# Substitutions in a nanobody designed against chitobiose phosphorylase

The target is chitobiose phosphorylase from Gammaproteobacteria, possibly a single domain of it: MILGVRPEMDGLIVDPCIPRDWPEFKVRRKFRGATYHIQVRNPNGVSKGVLEMRLNGDVIEGNKLPVRTQGEHQVEVILG

The starting nanobody, numbered sequentially along the chain: EVQLVESGGGLVQAGGSLRLSCVASGIDLGSELMAWYRQPPGNERDWVATIVGRYTDYADSVKGRFTVSRDNAKNTLYLQMNSLEPEDTATYYCWDYEYDIWGQGTLVTVSS

Predicted starting complex, target first:
């Protein structure tokens, strides 16, 4: 199993691949001066596939977080 | 500064056991995501095990033989390796997700 959070030039790809029986977990990620507090929830018991992602409450289209250069940011990821 | 230092590698006979350690400095391991990877000679680095919070997961090739754990009082991640096989020969690395950093590696050689 690998947590698929991948840096790119214009963002941070979030593409988790986890055991189906993990219901949720939290991680912190530091990237380019910002800290992302990532909570992954797996209500549908899948191994991968981002159903919804939110950054500071706002829905993100797709699975790439925009670059932030400072501060603490809240990320919610729902697999499904 | 955040650093990871692996130790505990060495030469061991097939069927034997080793415990690897990864001591972290400049960071509290806490419940954050940590992983072990290994690089067999002449090959790519392969995932071995992950720990996050109370959850653990293992590559199929090591399930039932390897156990990942951590001791927050010692700020140390462990990999207990039992029933070692020659195919387990590799340099073992610990990895921290939060800072995306690797240790220097510790060599494990399993002789038949």

Nothing here is measured; every structure and every effect on binding is a computed prediction.

## E32D and Y97Q

In the binder's CDR1, E32 lies against target R28, forming a salt bridge and a hydrogen bond to its backbone. In CDR3, Y97 covers target L3, V5, V27, R28 and R29, and its backbone hydrogen-bonds to R29. For predicted binding, E32D with Y97Q is far inferior to the starting design, which stays the parent sequence. The variant cannot be placed reliably on the target. Shortening the acid or losing the ring could each be responsible.

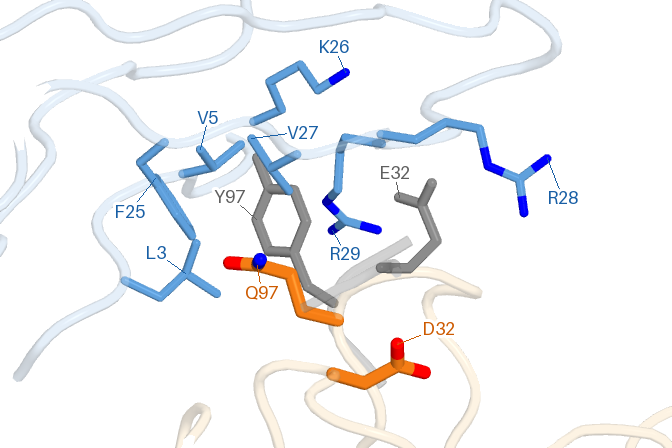
Y97Q and E32D near target L3, V5, V27, R28 and R29, with old side chains gray, new ones orange and target residues blue. Dashes in these pictures mark polar contacts in a single prediction; the description keeps to bonds found in a majority of the models.

## L33D and Y99W

Binder L33, in CDR1, touches target L3 and V27, while Y99, in CDR3, rests on target K30. The double variant is predicted to be a much weaker binder and is dropped. No dependable binding mode emerges. A carboxylate facing aliphatic side chains is a plausible cause, but the bulkier tryptophan may also contribute.

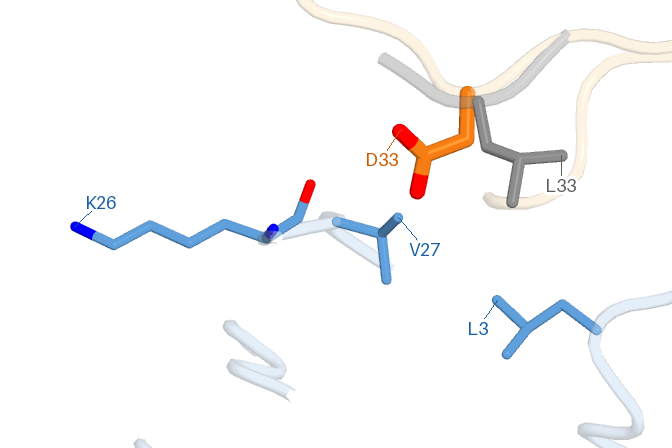
L33D, overlaid on the parent's pose, beside target L3, K26 and V27.

## Y55G and D57E

In the binder's CDR2, Y55 sits against target W22 and P23, and D57 against target M1, P19 and W22. There is reason to expect that Y55G with D57E makes binding far weaker, so neither is kept. The geometry of the complex is again uncertain. Glycine removes a packing surface and glutamate lengthens an acid in nonpolar surroundings, but their effects cannot be separated.

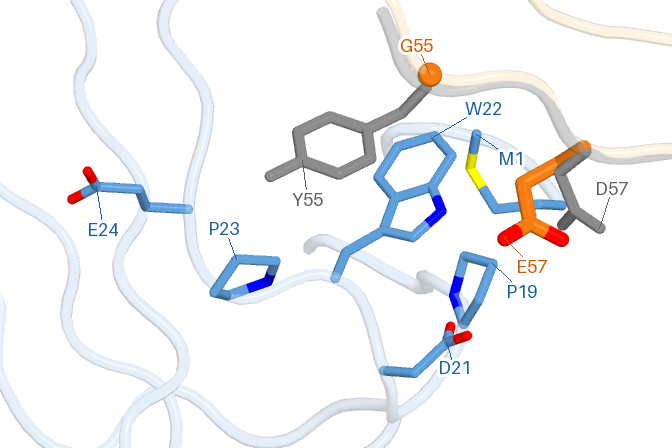
D57E and Y55G, overlaid on the parent's pose, near target M1, P19, W22 and P23.

## D57A

Here binder D57 changes alone, trimming the side chain that faces target M1, P19 and W22. The prediction is improved binding, and D57A enters the parent sequence. Alanine keeps P19 and W22 and touches target I2 in place of M1. This patch probably prefers a methyl group to a charge that must shed water. The gain comes even though binder E32 loses its packing and hydrogen bond with target R28.

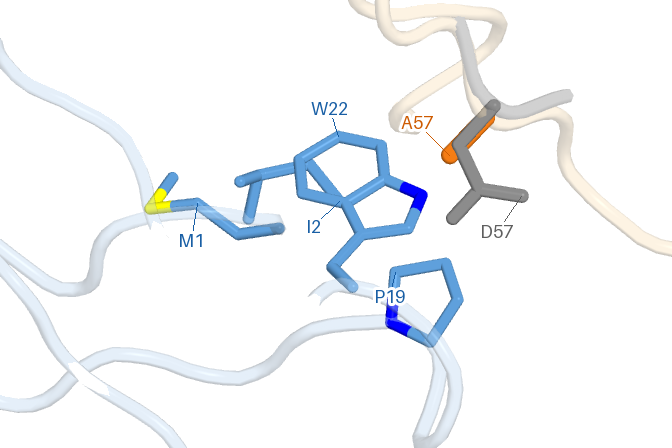
D57A with target M1, I2, P19 and W22.

## Y97F

This substitution takes the hydroxyl off binder Y97, whose ring spans target L3, V5, V27, R28 and R29. With Y97F introduced, the modelled complex is tighter, and the change is carried forward. Phenylalanine retains those contacts and also reaches target I38. Without its polar tip, the ring presumably settles more easily among the aliphatic side chains.

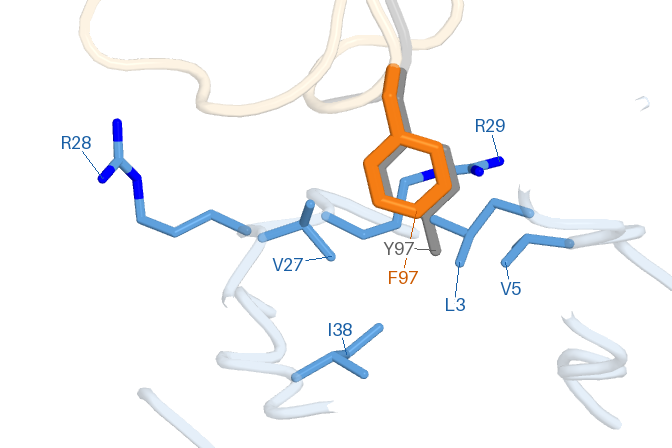
Y97F among target L3, V5, V27, R28, R29 and I38.

## T56L

Binder T56, in CDR2, only grazes target W22. The predicted binding outlook for T56L is roughly neutral, and threonine stays. Leucine makes the same marginal contact, which suggests that the extra hydrophobic surface has little to meet.

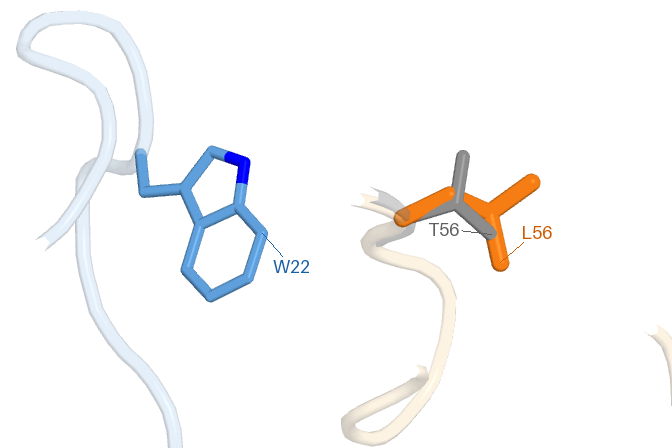
T56L beside target W22.

## Y55R

Arginine replaces the binder tyrosine that lies against target W22 and P23. In terms of computed binding, Y55R is inferior to the parent sequence and is set aside. Arginine still touches both residues and adds a hydrogen bond to the backbone of target E24. A flexible, charged chain probably matches the tryptophan and proline rings less well than a flat aromatic does.

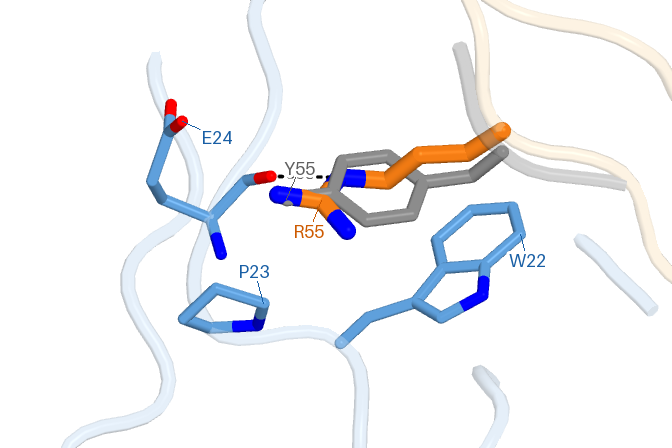
Y55R with target W22, P23 and E24.

## E32H and Y55N

In the current parent sequence, binder E32 contacts target K26 and V27, and Y55 contacts target W22 and P23. This variant is expected to bind far more weakly and is not kept. H32 merely brushes target R28. N55 keeps W22 and loses P23, although it hydrogen-bonds to the backbone of target E24, and the backbone of binder T56 gains a hydrogen bond to W22. The new polar contacts apparently fail to repay the lost packing, though either substitution could dominate.

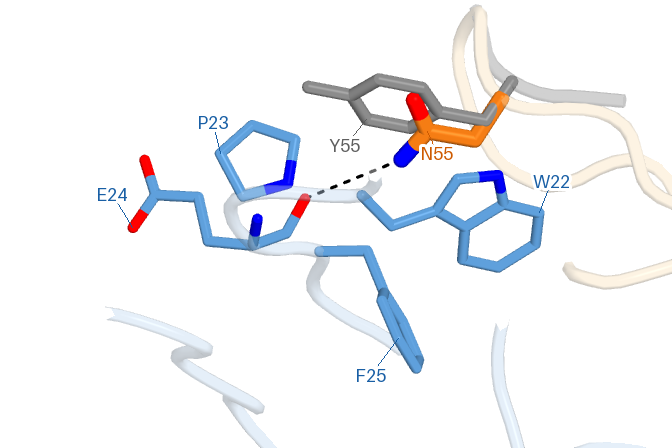
Y55N with target W22, P23, E24 and F25.

## Y55V

Valine puts a short, branched hydrophobe where binder Y55 meets target W22 and P23. There is reason to expect much weaker binding, so tyrosine remains. The variant has no well-defined placement. Hydrophobicity alone seems insufficient here, and the reach and flat face of the ring probably matter.

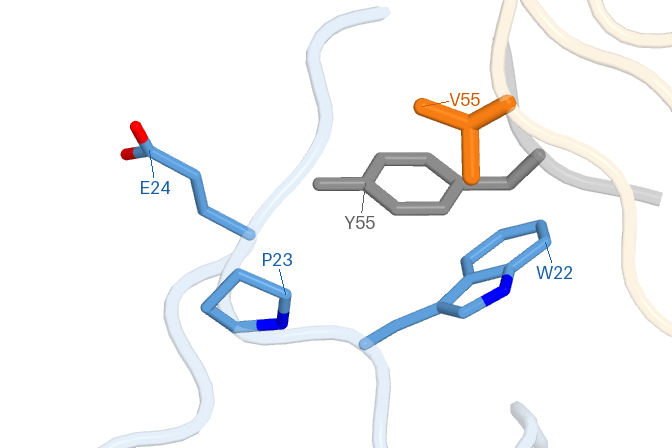
Y55V near target W22, P23 and E24.

## L33A and G53Q

Binder L33 leans on target L3 and V27, while G53, in CDR2, makes no consistent contact. The calculation gives improved binding for the pair, and both join the parent sequence.

A33 keeps only V27, while Q53 lies along target F25 and hydrogen-bonds to the backbone of target K26. Nearby, binder S31 gains a hydrogen bond and E32 a salt bridge to target R28, and binder V52 picks up L3. Binder E32 comes away from V27, and framework W47 from target M1. Glutamine may supply a new anchor while alanine lets the loops resettle, but neither can be credited alone.

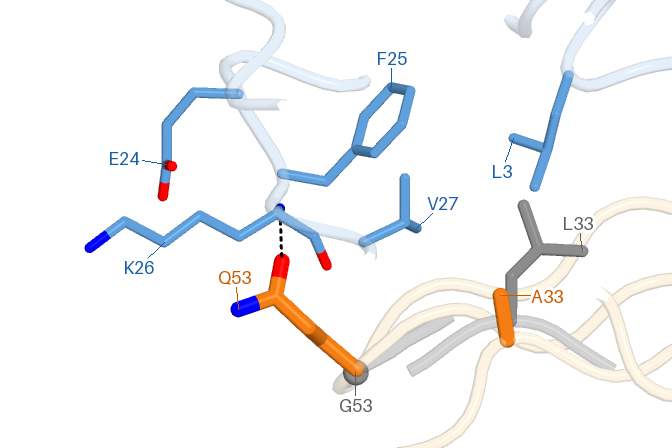
L33A and G53Q with target L3, F25, K26 and V27.

## D100W

Binder D100, in CDR3, lies against target R29 and forms a salt bridge with it. When D100W is introduced, the predicted complex is far weaker, so aspartate is retained. Tryptophan touches target V5, P7 and R29, and binder W47 regains target M1. However, the salt bridge is gone, as is the hydrogen bond from binder S31 to target R28. Pairing the charge of R29 seems to be worth more than the added nonpolar contact.

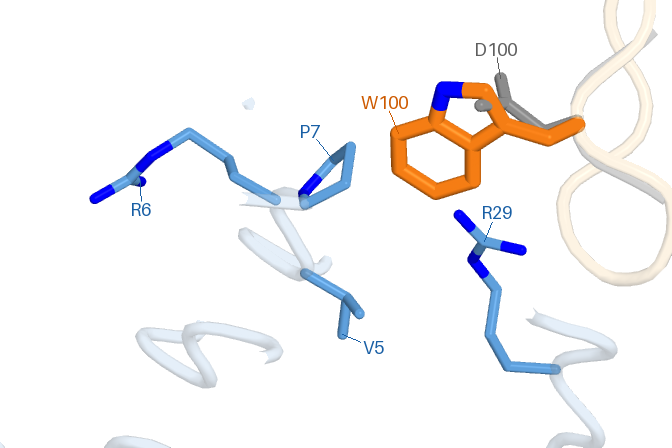
D100W with target V5, R6, P7 and R29.

## E98D

Binder E98, in CDR3, contacts target R28 and K30, forms salt bridges with both, and shares a main-chain hydrogen bond with K30. The computed binding outlook for E98D is negative, and glutamate stays. Aspartate preserves the R28 bridge and the main-chain bond but loses the packing and salt bridge with K30. Binder S31 also lets go of R28. The shorter acid probably cannot reach both basic groups.

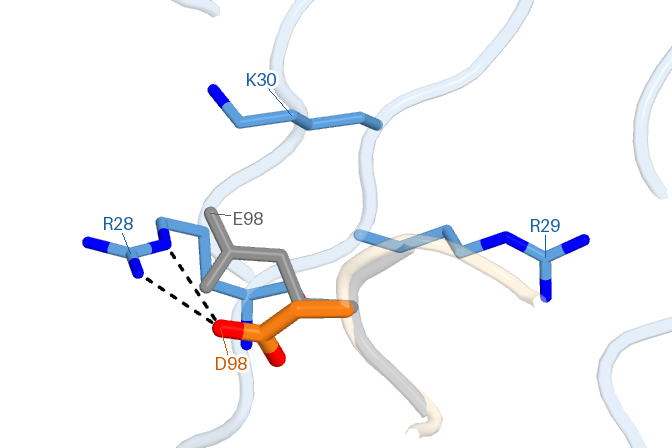
E98D with target R28, R29 and K30.

## Q53R

Binder Q53 rests on target F25 and hydrogen-bonds to the backbone of target K26. For predicted binding, Q53R is far inferior to the parent sequence and is discarded. There is no trustworthy structure from which to read a cause. Arginine may be too long, or its charge unwelcome near target K26 and R28.

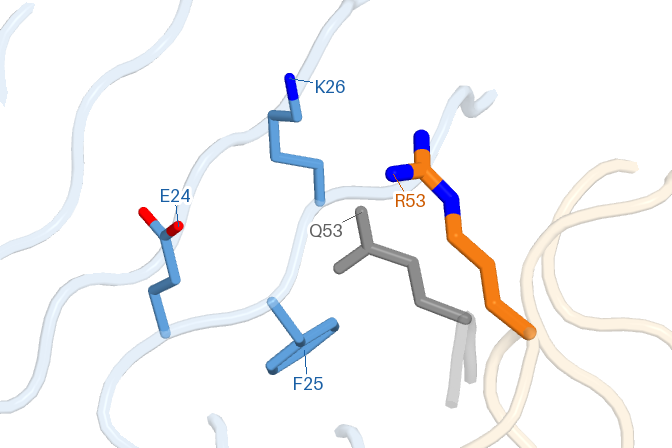
Q53R near target E24, F25 and K26.

## A57R

Arginine replaces the binder alanine that now touches target P19 and W22. The variant is modelled as a weaker binder, and alanine is kept. R57 holds P19 and hydrogen-bonds to the backbone of target C17, but leaves W22, while binder S31 loses its bond to target R28. Taken with D57A, this suggests that a small, uncharged side chain suits the site.

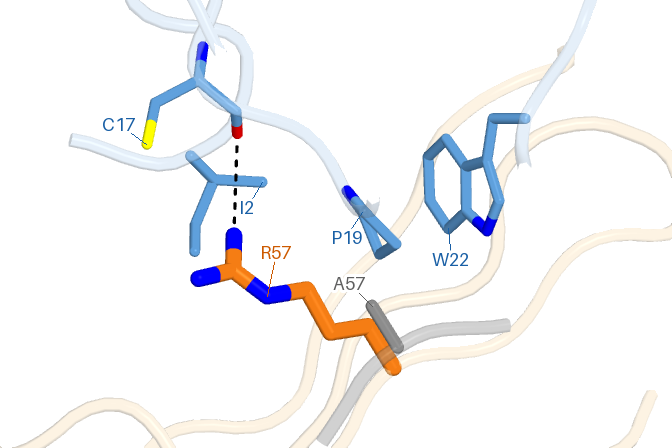
A57R with target I2, C17, P19 and W22.

## F97L and Y99D

Binder F97 covers target L3, V5, V27, R28 and R29, and Y99 lies against target K30. Together, F97L and Y99D are expected to make binding far weaker, and neither is carried forward. L97 only skims R29, while D99 trades K30 for a salt bridge to R28. Binder E98 gains contact with V27 but loses its main-chain bond to K30, and binder S31 and V52 part from R28 and L3, respectively. CDR3 appears to shift, and either substitution could be driving it.

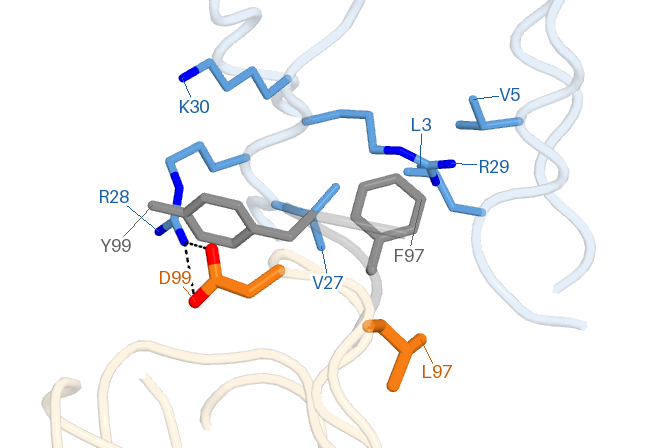
F97L and Y99D with target L3, V5, V27, R28, R29 and K30.

## F97E

An acid now replaces the binder ring that spans target L3, V5, V27, R28 and R29. The prediction is essentially unaltered binding, and the parent sequence keeps phenylalanine. Glutamate gives up L3 and R28 but still touches V5 and V27, forms a salt bridge with R29, and hydrogen-bonds to it through the binder backbone. Charge pairing plausibly offsets the lost packing, so a ring is not the only solution here.

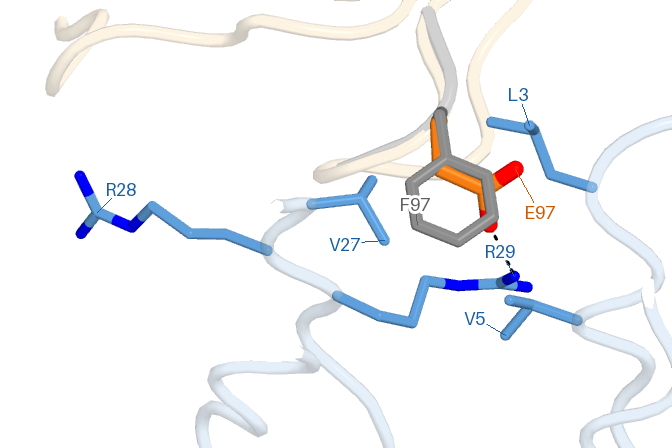
F97E with target L3, V5, V27, R28 and R29.

## The final design and what the target favors

The best design carries L33A, G53Q, D57A and Y97F. It is predicted to bind far better than the starting nanobody, and its interface is modelled with confidence.

Final sequence: EVQLVESGGGLVQAGGSLRLSCVASGIDLGSEAMAWYRQPPGNERDWVATIVQRYTAYADSVKGRFTVSRDNAKNTLYLQMNSLEPEDTATYYCWDFEYDIWGQGTLVTVSS

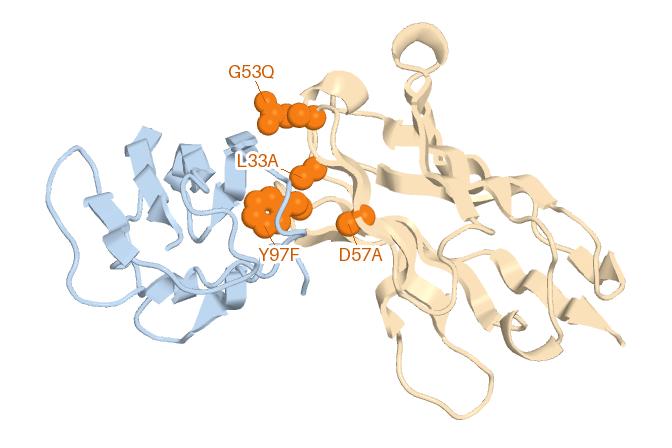
The final complex, with the target pale blue, the binder pale orange and the side chains that differ from the start as orange spheres.

The predictions favor acids facing the target's basic strand of R28, R29 and K30. Binder E98 has the length to bridge R28 and K30, D100 pairs with R29, and S31 and E32 engage R28. Beside them, binder position 97 does about equally well with phenylalanine covering target L3, V5 and V27 or with glutamate pairing with R29.

In CDR2, the predictions favor tyrosine at binder position 55 against target W22 and P23, and a small nonpolar residue at 57 against target P19 and W22. Glutamine at 53, reaching target F25 and the K26 backbone, is favored in combination with alanine at 33. Leucine at 56 offers no evident gain.

The changes to avoid, on these predictions, are arginine at binder positions 53, 55 or 57, loss of the ring at 55, a shorter acid at 98, and a bulky aromatic in place of the acid at 100. In these variants, a new hydrogen bond to the target backbone does not make up for disturbed packing around target W22.